User: How can an antibody grip a protein surface crowded with charged and polar side chains, which water already solvates well? My target is a bacterial reactive intermediate/imine deaminase, and the site is a largely acidic patch of loops and helices.

Target: MSKLPKPIGPYSVFREAGDLVFVSGQIPIDIETGDIVSDTIEGQAKQVMENIKLILDEVGVDFNAIVKTTCFLQDLEHFNTFNDIYGSYFTDKTPARSAFQVAKLPKGALLEVEFIIHK

Starting antibody Fv: VH: EVQLVQSGAEVKKPGSSVKVSCKASGGNFRRLSISWVRQAPGQGLEWMGAIYPRFDITNYAQKFQGRVTITADESTSTAYMELSSLRSEDTAVYYCARLIGVSGKGGYWGQGTLVTVSS VL: NFMLTQPHSVSESPGKTVTISCTRSSGDISVNFVQWYQQRPGSAPTTVIYESSKRPSGVPDRFSGSIDSSSNSASLTISGLKTEDEADYYCQSYDSKSSHRIFGGGTKLTVL

The predicted pose of the binder on its target:
Amino acid sequence: MSKLPKPIGPYSVFREAGDLVFVSGQIPIDIETGDIVSDTIEGQAKQVMENIKLILDEVGVDFNAIVKTTCFLQDLEHFNTFNDIYGSYFTDKTPARSAFQVAKLPKGALLEVEFIIHK
Amino acid sequence: EVQLVQSGAEVKKPGSSVKVSCKASGGNFRRLSISWVRQAPGQGLEWMGAIYPRFDITNYAQKFQGRVTITADESTSTAYMELSSLRSEDTAVYYCARLIGVSGKGGYWGQGTLVTVSS
Amino acid sequence: NFMLTQPHSVSESPGKTVTISCTRSSGDISVNFVQWYQQRPGSAPTTVIYESSKRPSGVPDRFSGSIDSSSNSASLTISGLKTEDEADYYCQSYDSKSSHRIFGGGTKLTVL
């Protein structure tokens, strides 16, 4: 029914401030169940980017409107695989990006991506 | 509730192949990550590989790379594991399982399929 | 891949408490969730602990899981042992580098 998961705590899926939209980090979950949907970085990265696409559709923009991403990886040895999948979603301009390794992510996810949209 | 039901026991000769099926019911098959795990007589559990059907992404344990093929048929909600070039040490019970934790349930296992490799 | 090492066997009397260890050879045990599976003779494994410390519905609360970062290990603790707890127990975790599922060697629990 809902395209996006409801917040389970004191946060919003996204907040608008003028022409900018600040979007909470996305993890590779099934929107309906909230469960992680794949064993691999390939599957999880694809799922994260598809979840981002759902949010872009909700805001009424495409991937070209993303101006900044922050990419949290459980293991930087996944970077090249993540990078190939991530890059395939951008057709014109790529956003500014930070990417780094973290100790742990929610639900044992391999990655999380937050982003900023300029309408 | 997701259930995993496997095909029946098989007796095979060395050098041949076996294909074991795993039918899922009660869930969204496309979004189930299904692993294959085997257990030789008197031995422990050994992970062979997994598939995520939505993106048709497979991942194989190094030991089985080149001999195992894991596939999925969405129309029948069935995953398959094929092991080629069988040897007597491949005699084992083969399980399909979902090993990613599901909130409130943990993972779940098929009933197992005995494959006997003998001359 | 890292390895998970379990004792080969443990035994204890009914009503007592047993702890089964699961030690990770490299990398930090706390980074990836640990599951515990129970396997009775002739049966498929069943989950008794997931996400390192959570119990599935229907698993008695006398089963508990924990992580000890200082020894780089996970533990399954079974209190109030019953004869039906006699089984093989496997820990399982995830190797982020390979995207592989790693099982411990298994522990045979005998209830005497």

Advisor: A binder has to repay the cost of displacing that water through packing, hydrogen bonds and charge pairing. All structures and outcomes here are computed predictions, with no experimental measurement behind them. HC and LC denote the binder's heavy and light chains, and numbering is sequential along each chain.

User: The first trial is HC F55N. What happens?

Advisor: HC Phe55, in CDR-H2, lies against a target helix at Gly43, Lys46 and Gln47. The edit ranks worse, so the starting sequence remains the working design. No reliable pose emerges, but a small amide probably cannot cover the helix as the ring does.

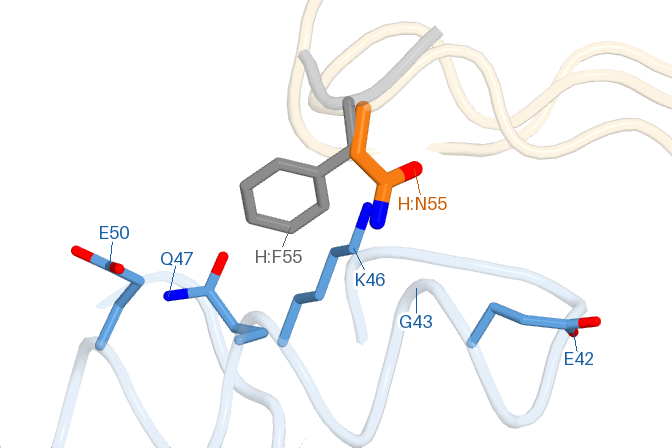
HC F55N is overlaid on the earlier pose near target Gly43, Lys46 and Gln47, with the old side chain gray, the new one orange and target residues blue. Throughout, dashed lines are the polar contacts of just the one model drawn; the discussion ignores those that don't recur across predictions.

User: What about HC I57S?

Advisor: HC Ile57, in the same loop, rests on target Thr40, Glu42 and Lys46. Serine ranks worse and is dropped. Its placement is uncertain, though it likely gives up packing against the carbon portions of those side chains.

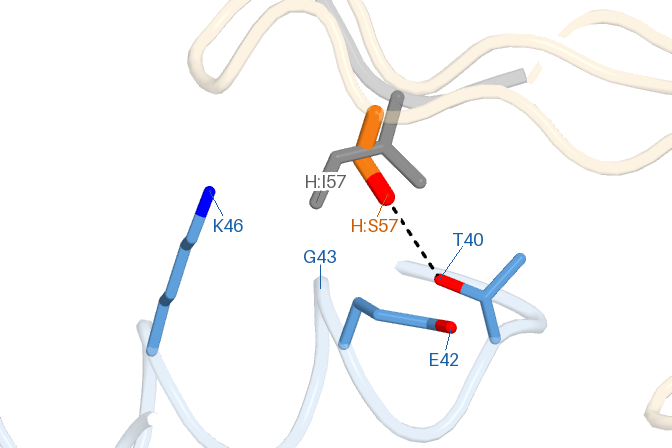
HC I57S is shown with target Thr40, Glu42 and Lys46.

User: And HC I57L?

Advisor: This replaces the same isoleucine, beside target Thr40, Glu42 and Lys46, with its isomer. It ranks worse, and isoleucine stays. There is no dependable pose, but the two substitutions together suggest that shape matters here as well as hydrophobicity.

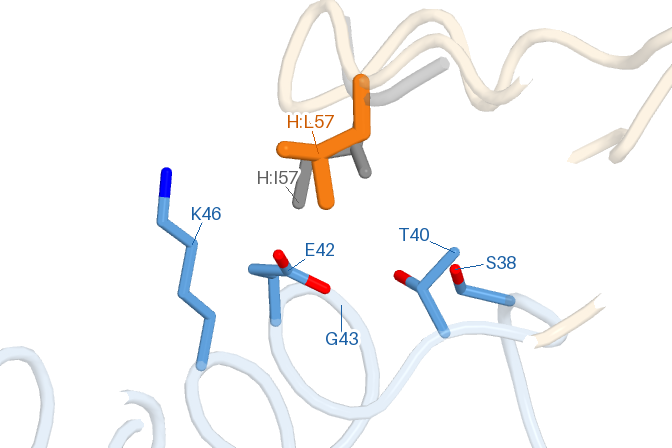
HC I57L appears beside target Thr40, Glu42 and Lys46.

User: How does HC R54L fare?

Advisor: HC Arg54, also in CDR-H2, hydrogen-bonds to target Gln47. With leucine the design ranks worse, so the edit is set aside. The new contacts are unresolved, but leucine's side chain offers neither a hydrogen-bond donor nor a positive charge, and either loss could matter.

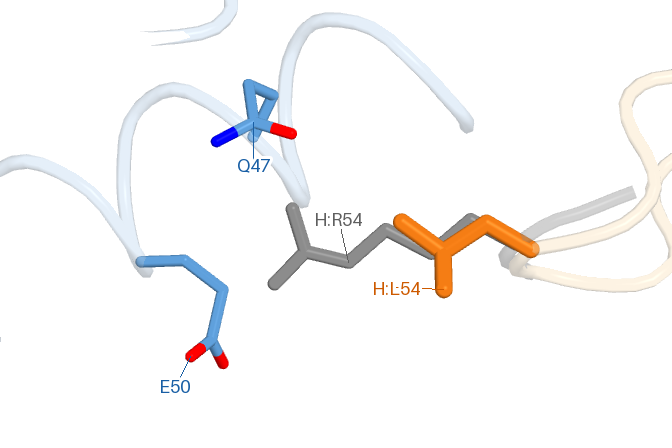
HC R54L is drawn with target Gln47 and Glu50.

User: What does HC F55D do?

Advisor: It exchanges the ring over target Gly43, Lys46 and Gln47 for a carboxylate. This trial ranks worse, leaving phenylalanine in place. No trustworthy pose is available. Like asparagine, aspartate probably supplies too little surface, and nearby target Glu50 may also repel it.

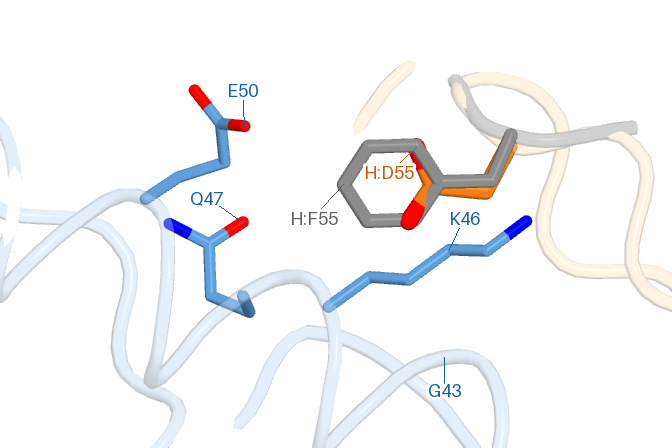
HC F55D is overlaid on the earlier pose near target Gly43, Lys46, Gln47 and Glu50.

User: And HC R54G?

Advisor: Glycine removes the side chain that reaches target Gln47. The result ranks worse and is not kept. Its binding geometry is unclear; it presumably suffers the same losses as leucine, perhaps with a looser loop too.

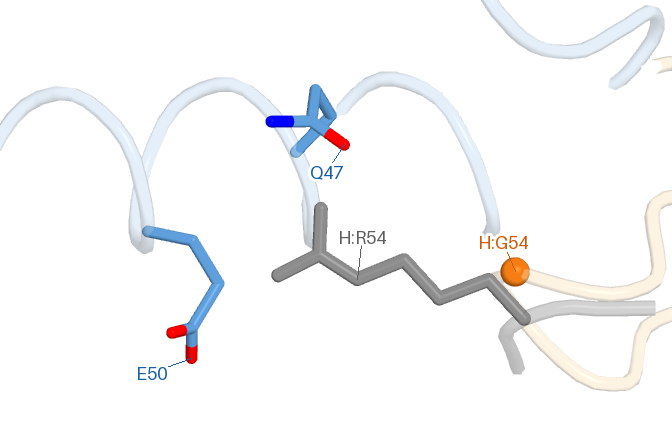
HC R54G is superimposed on the earlier pose beside target Gln47 and Glu50.

User: What happens with LC S99G?

Advisor: LC Ser99, in CDR-L3, sits against target Thr40. Glycine ranks worse, and the working design stands. The complex cannot be placed confidently, but lost contact and extra backbone freedom are plausible causes.

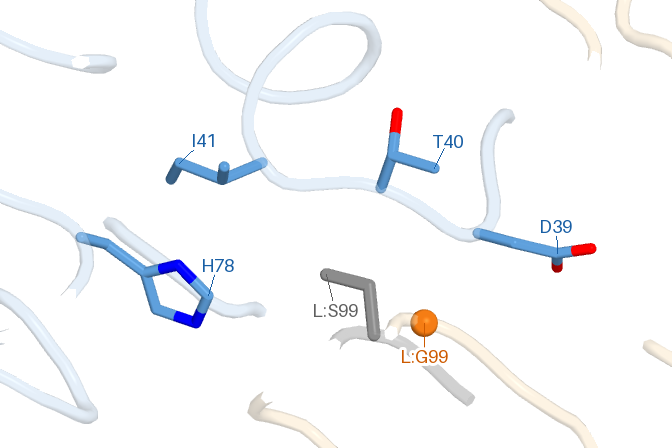
LC S99G is shown near target Asp39, Thr40 and His78.

User: How about HC S33R?

Advisor: HC Ser33, in CDR-H1, hydrogen-bonds to target Asp39. Arginine ranks worse and is discarded. With no reliable structure to inspect, one guess is that it is too long for this space, however attractive the neighboring negative charge.

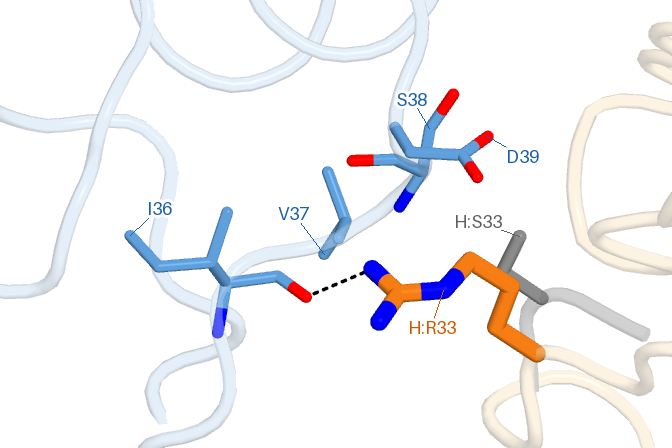
HC S33R appears with target Val37, Ser38 and Asp39.

User: And HC I100H?

Advisor: HC Ile100, in CDR-H3, leans on target Ser38 and Asp39. The edit ranks worse, so isoleucine remains. Histidine's contacts are uncertain; its flat, polar ring may fit this target loop less comfortably than a branched hydrocarbon.

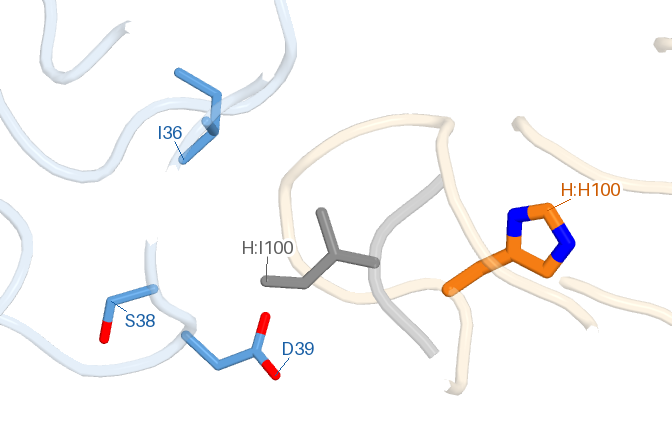
HC I100H is drawn beside target Ile36, Ser38 and Asp39.

User: What comes of LC S99T?

Advisor: This adds a methyl group to the serine touching target Thr40. It ranks better and enters the working design. Threonine still meets Thr40, while target Asp39 loses both its hydrogen bond from HC Ser33 and its packing with HC Ile100. These contacts do not explain the gain, though a small branched residue might steady the loop.

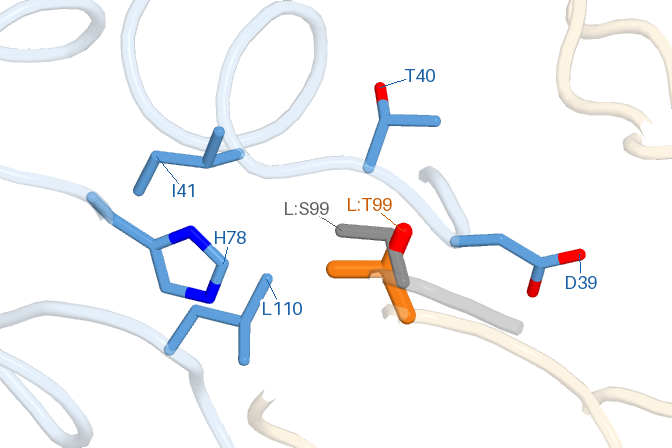
LC S99T is shown among target Asp39, Thr40, His78 and Leu110.

User: How about HC R54K?

Advisor: The arginine bonded to target Gln47 becomes lysine. The design ranks better, and this edit is carried forward too. Lysine preserves the hydrogen bond and, unlike leucine or glycine, the positive charge. Why it surpasses arginine is not evident from that shared contact; its smaller tip may fit more easily.

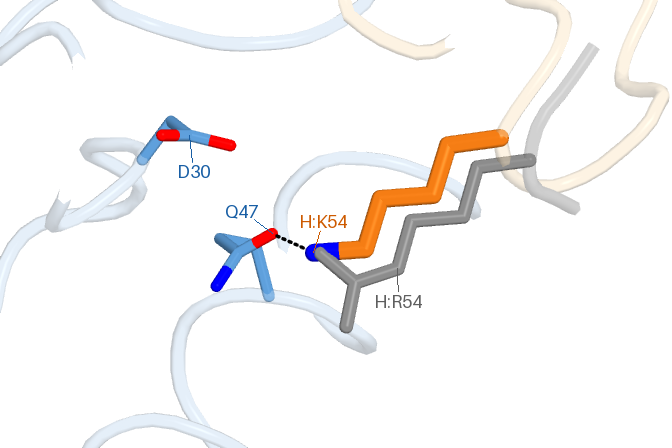
HC R54K appears with target Asp30 and Gln47.

User: And HC K54H?

Advisor: Histidine replaces the lysine that now bonds to target Gln47. This ranks far worse, so lysine stays. No convincing pose results. Histidine is shorter and mostly neutral, which supports the inference that this position needs reach and positive charge.

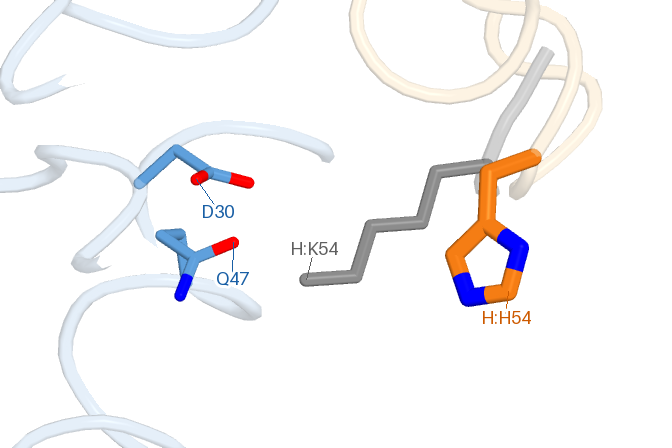
HC K54H is overlaid on the earlier pose near target Asp30 and Gln47.

User: What does HC S33L do?

Advisor: In the working design, HC Ser33 only grazes target Asp39. Leucine ranks better and is adopted. It packs against target Ser38, and elsewhere LC Lys97 gains a backbone hydrogen bond to target His78. With serine's hydrogen bond already gone, leucine probably fills space at little cost, without arginine's length or charge.

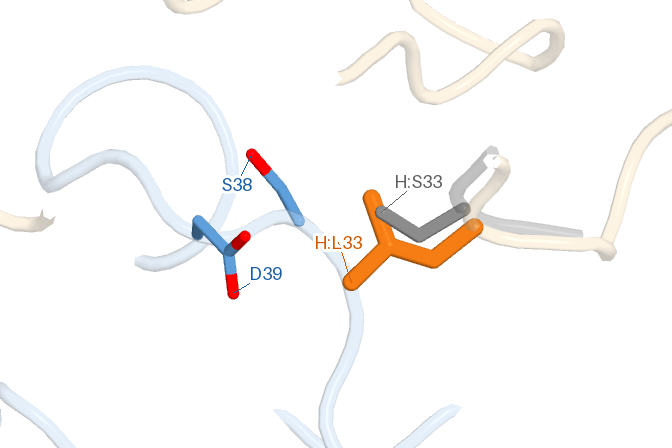
HC S33L is drawn with target Ser38 and Asp39.

User: How does LC V31D fare?

Advisor: LC Val31, in CDR-L1, now lightly brushes target Gln74, Ala103, Lys104 and Gly108. Aspartate ranks worse, so valine is retained. The new residue keeps only faint contact with Ala103 and Lys104, and the bond from LC Lys97 to target His78 disappears. No salt bridge forms with target Lys104, so the carboxylate may shed water without compensation.

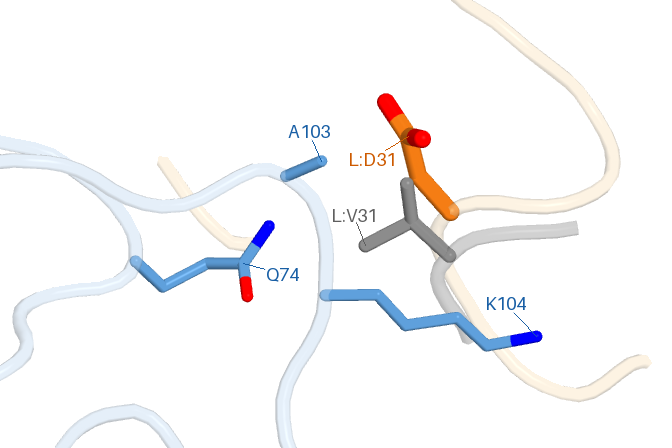
LC V31D is shown beside target Gln74, Ala103 and Lys104.

User: And LC T99K?

Advisor: At this stage LC Thr99 makes only glancing contact with target Asp39, His78 and Leu110. Lysine ranks far worse and is rejected. Its pose is undetermined, but the variants here suggest a confined space that suits a small side chain better than a long one or none.

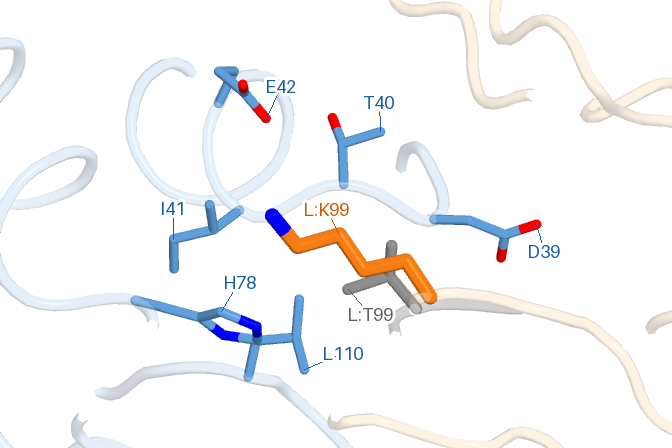
LC T99K is superimposed on the earlier pose among target Asp39, Thr40, His78 and Leu110.

User: Which design is best overall?

Advisor: The one carrying LC S99T, HC R54K and HC S33L. It ranks far better than the start, and its interface is predicted with confidence.

Final design: VH: EVQLVQSGAEVKKPGSSVKVSCKASGGNFRRLLISWVRQAPGQGLEWMGAIYPKFDITNYAQKFQGRVTITADESTSTAYMELSSLRSEDTAVYYCARLIGVSGKGGYWGQGTLVTVSS VL: NFMLTQPHSVSESPGKTVTISCTRSSGDISVNFVQWYQQRPGSAPTTVIYESSKRPSGVPDRFSGSIDSSSNSASLTISGLKTEDEADYYCQSYDSKSTHRIFGGGTKLTVL

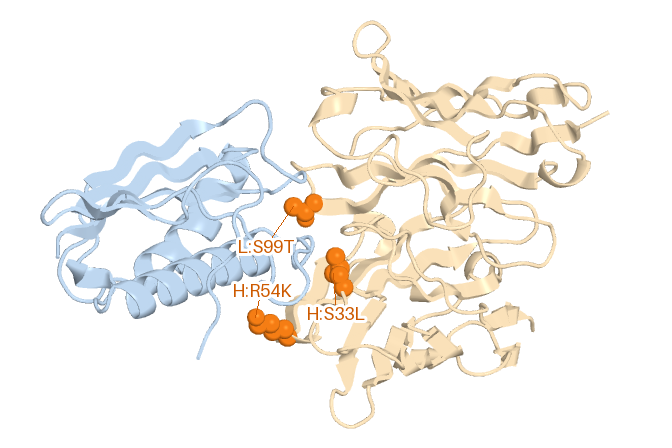
The whole final complex shows the target in pale blue, the binder in pale orange and the side chains that differ from the start as orange spheres.

User: So what does this target want from a binder?

Advisor: The predictions favor well-placed positive charges facing its acids. In the final model, HC Arg31 pairs with target Asp30, HC Arg98 with Asp35, LC Arg101 with Asp39 and LC Lys97 with Glu77. Aromatics add packing: HC Tyr52 on target Val37 and Ser38, LC Phe33 on Lys107, and LC Tyr94 on Asp39 and Leu110. No trial tests these binder positions.

Among the edited positions, the predictions favor a long cation at HC 54, where lysine ends up reaching both target Gln47 and Glu50. Beside it, they favor phenylalanine's broad ring at HC 55 and isoleucine's shape at HC 57. Elsewhere they prefer aliphatic residues at HC 33, HC 100 and LC 31, and compact threonine at LC 99.

For predicted binding, avoid replacing those hydrophobic residues with polar ones, shortening or neutralizing HC Lys54, or putting a long cation at HC 33 or LC 99 merely because target Asp39 is close. Charge appears to help only where the side chain also fits.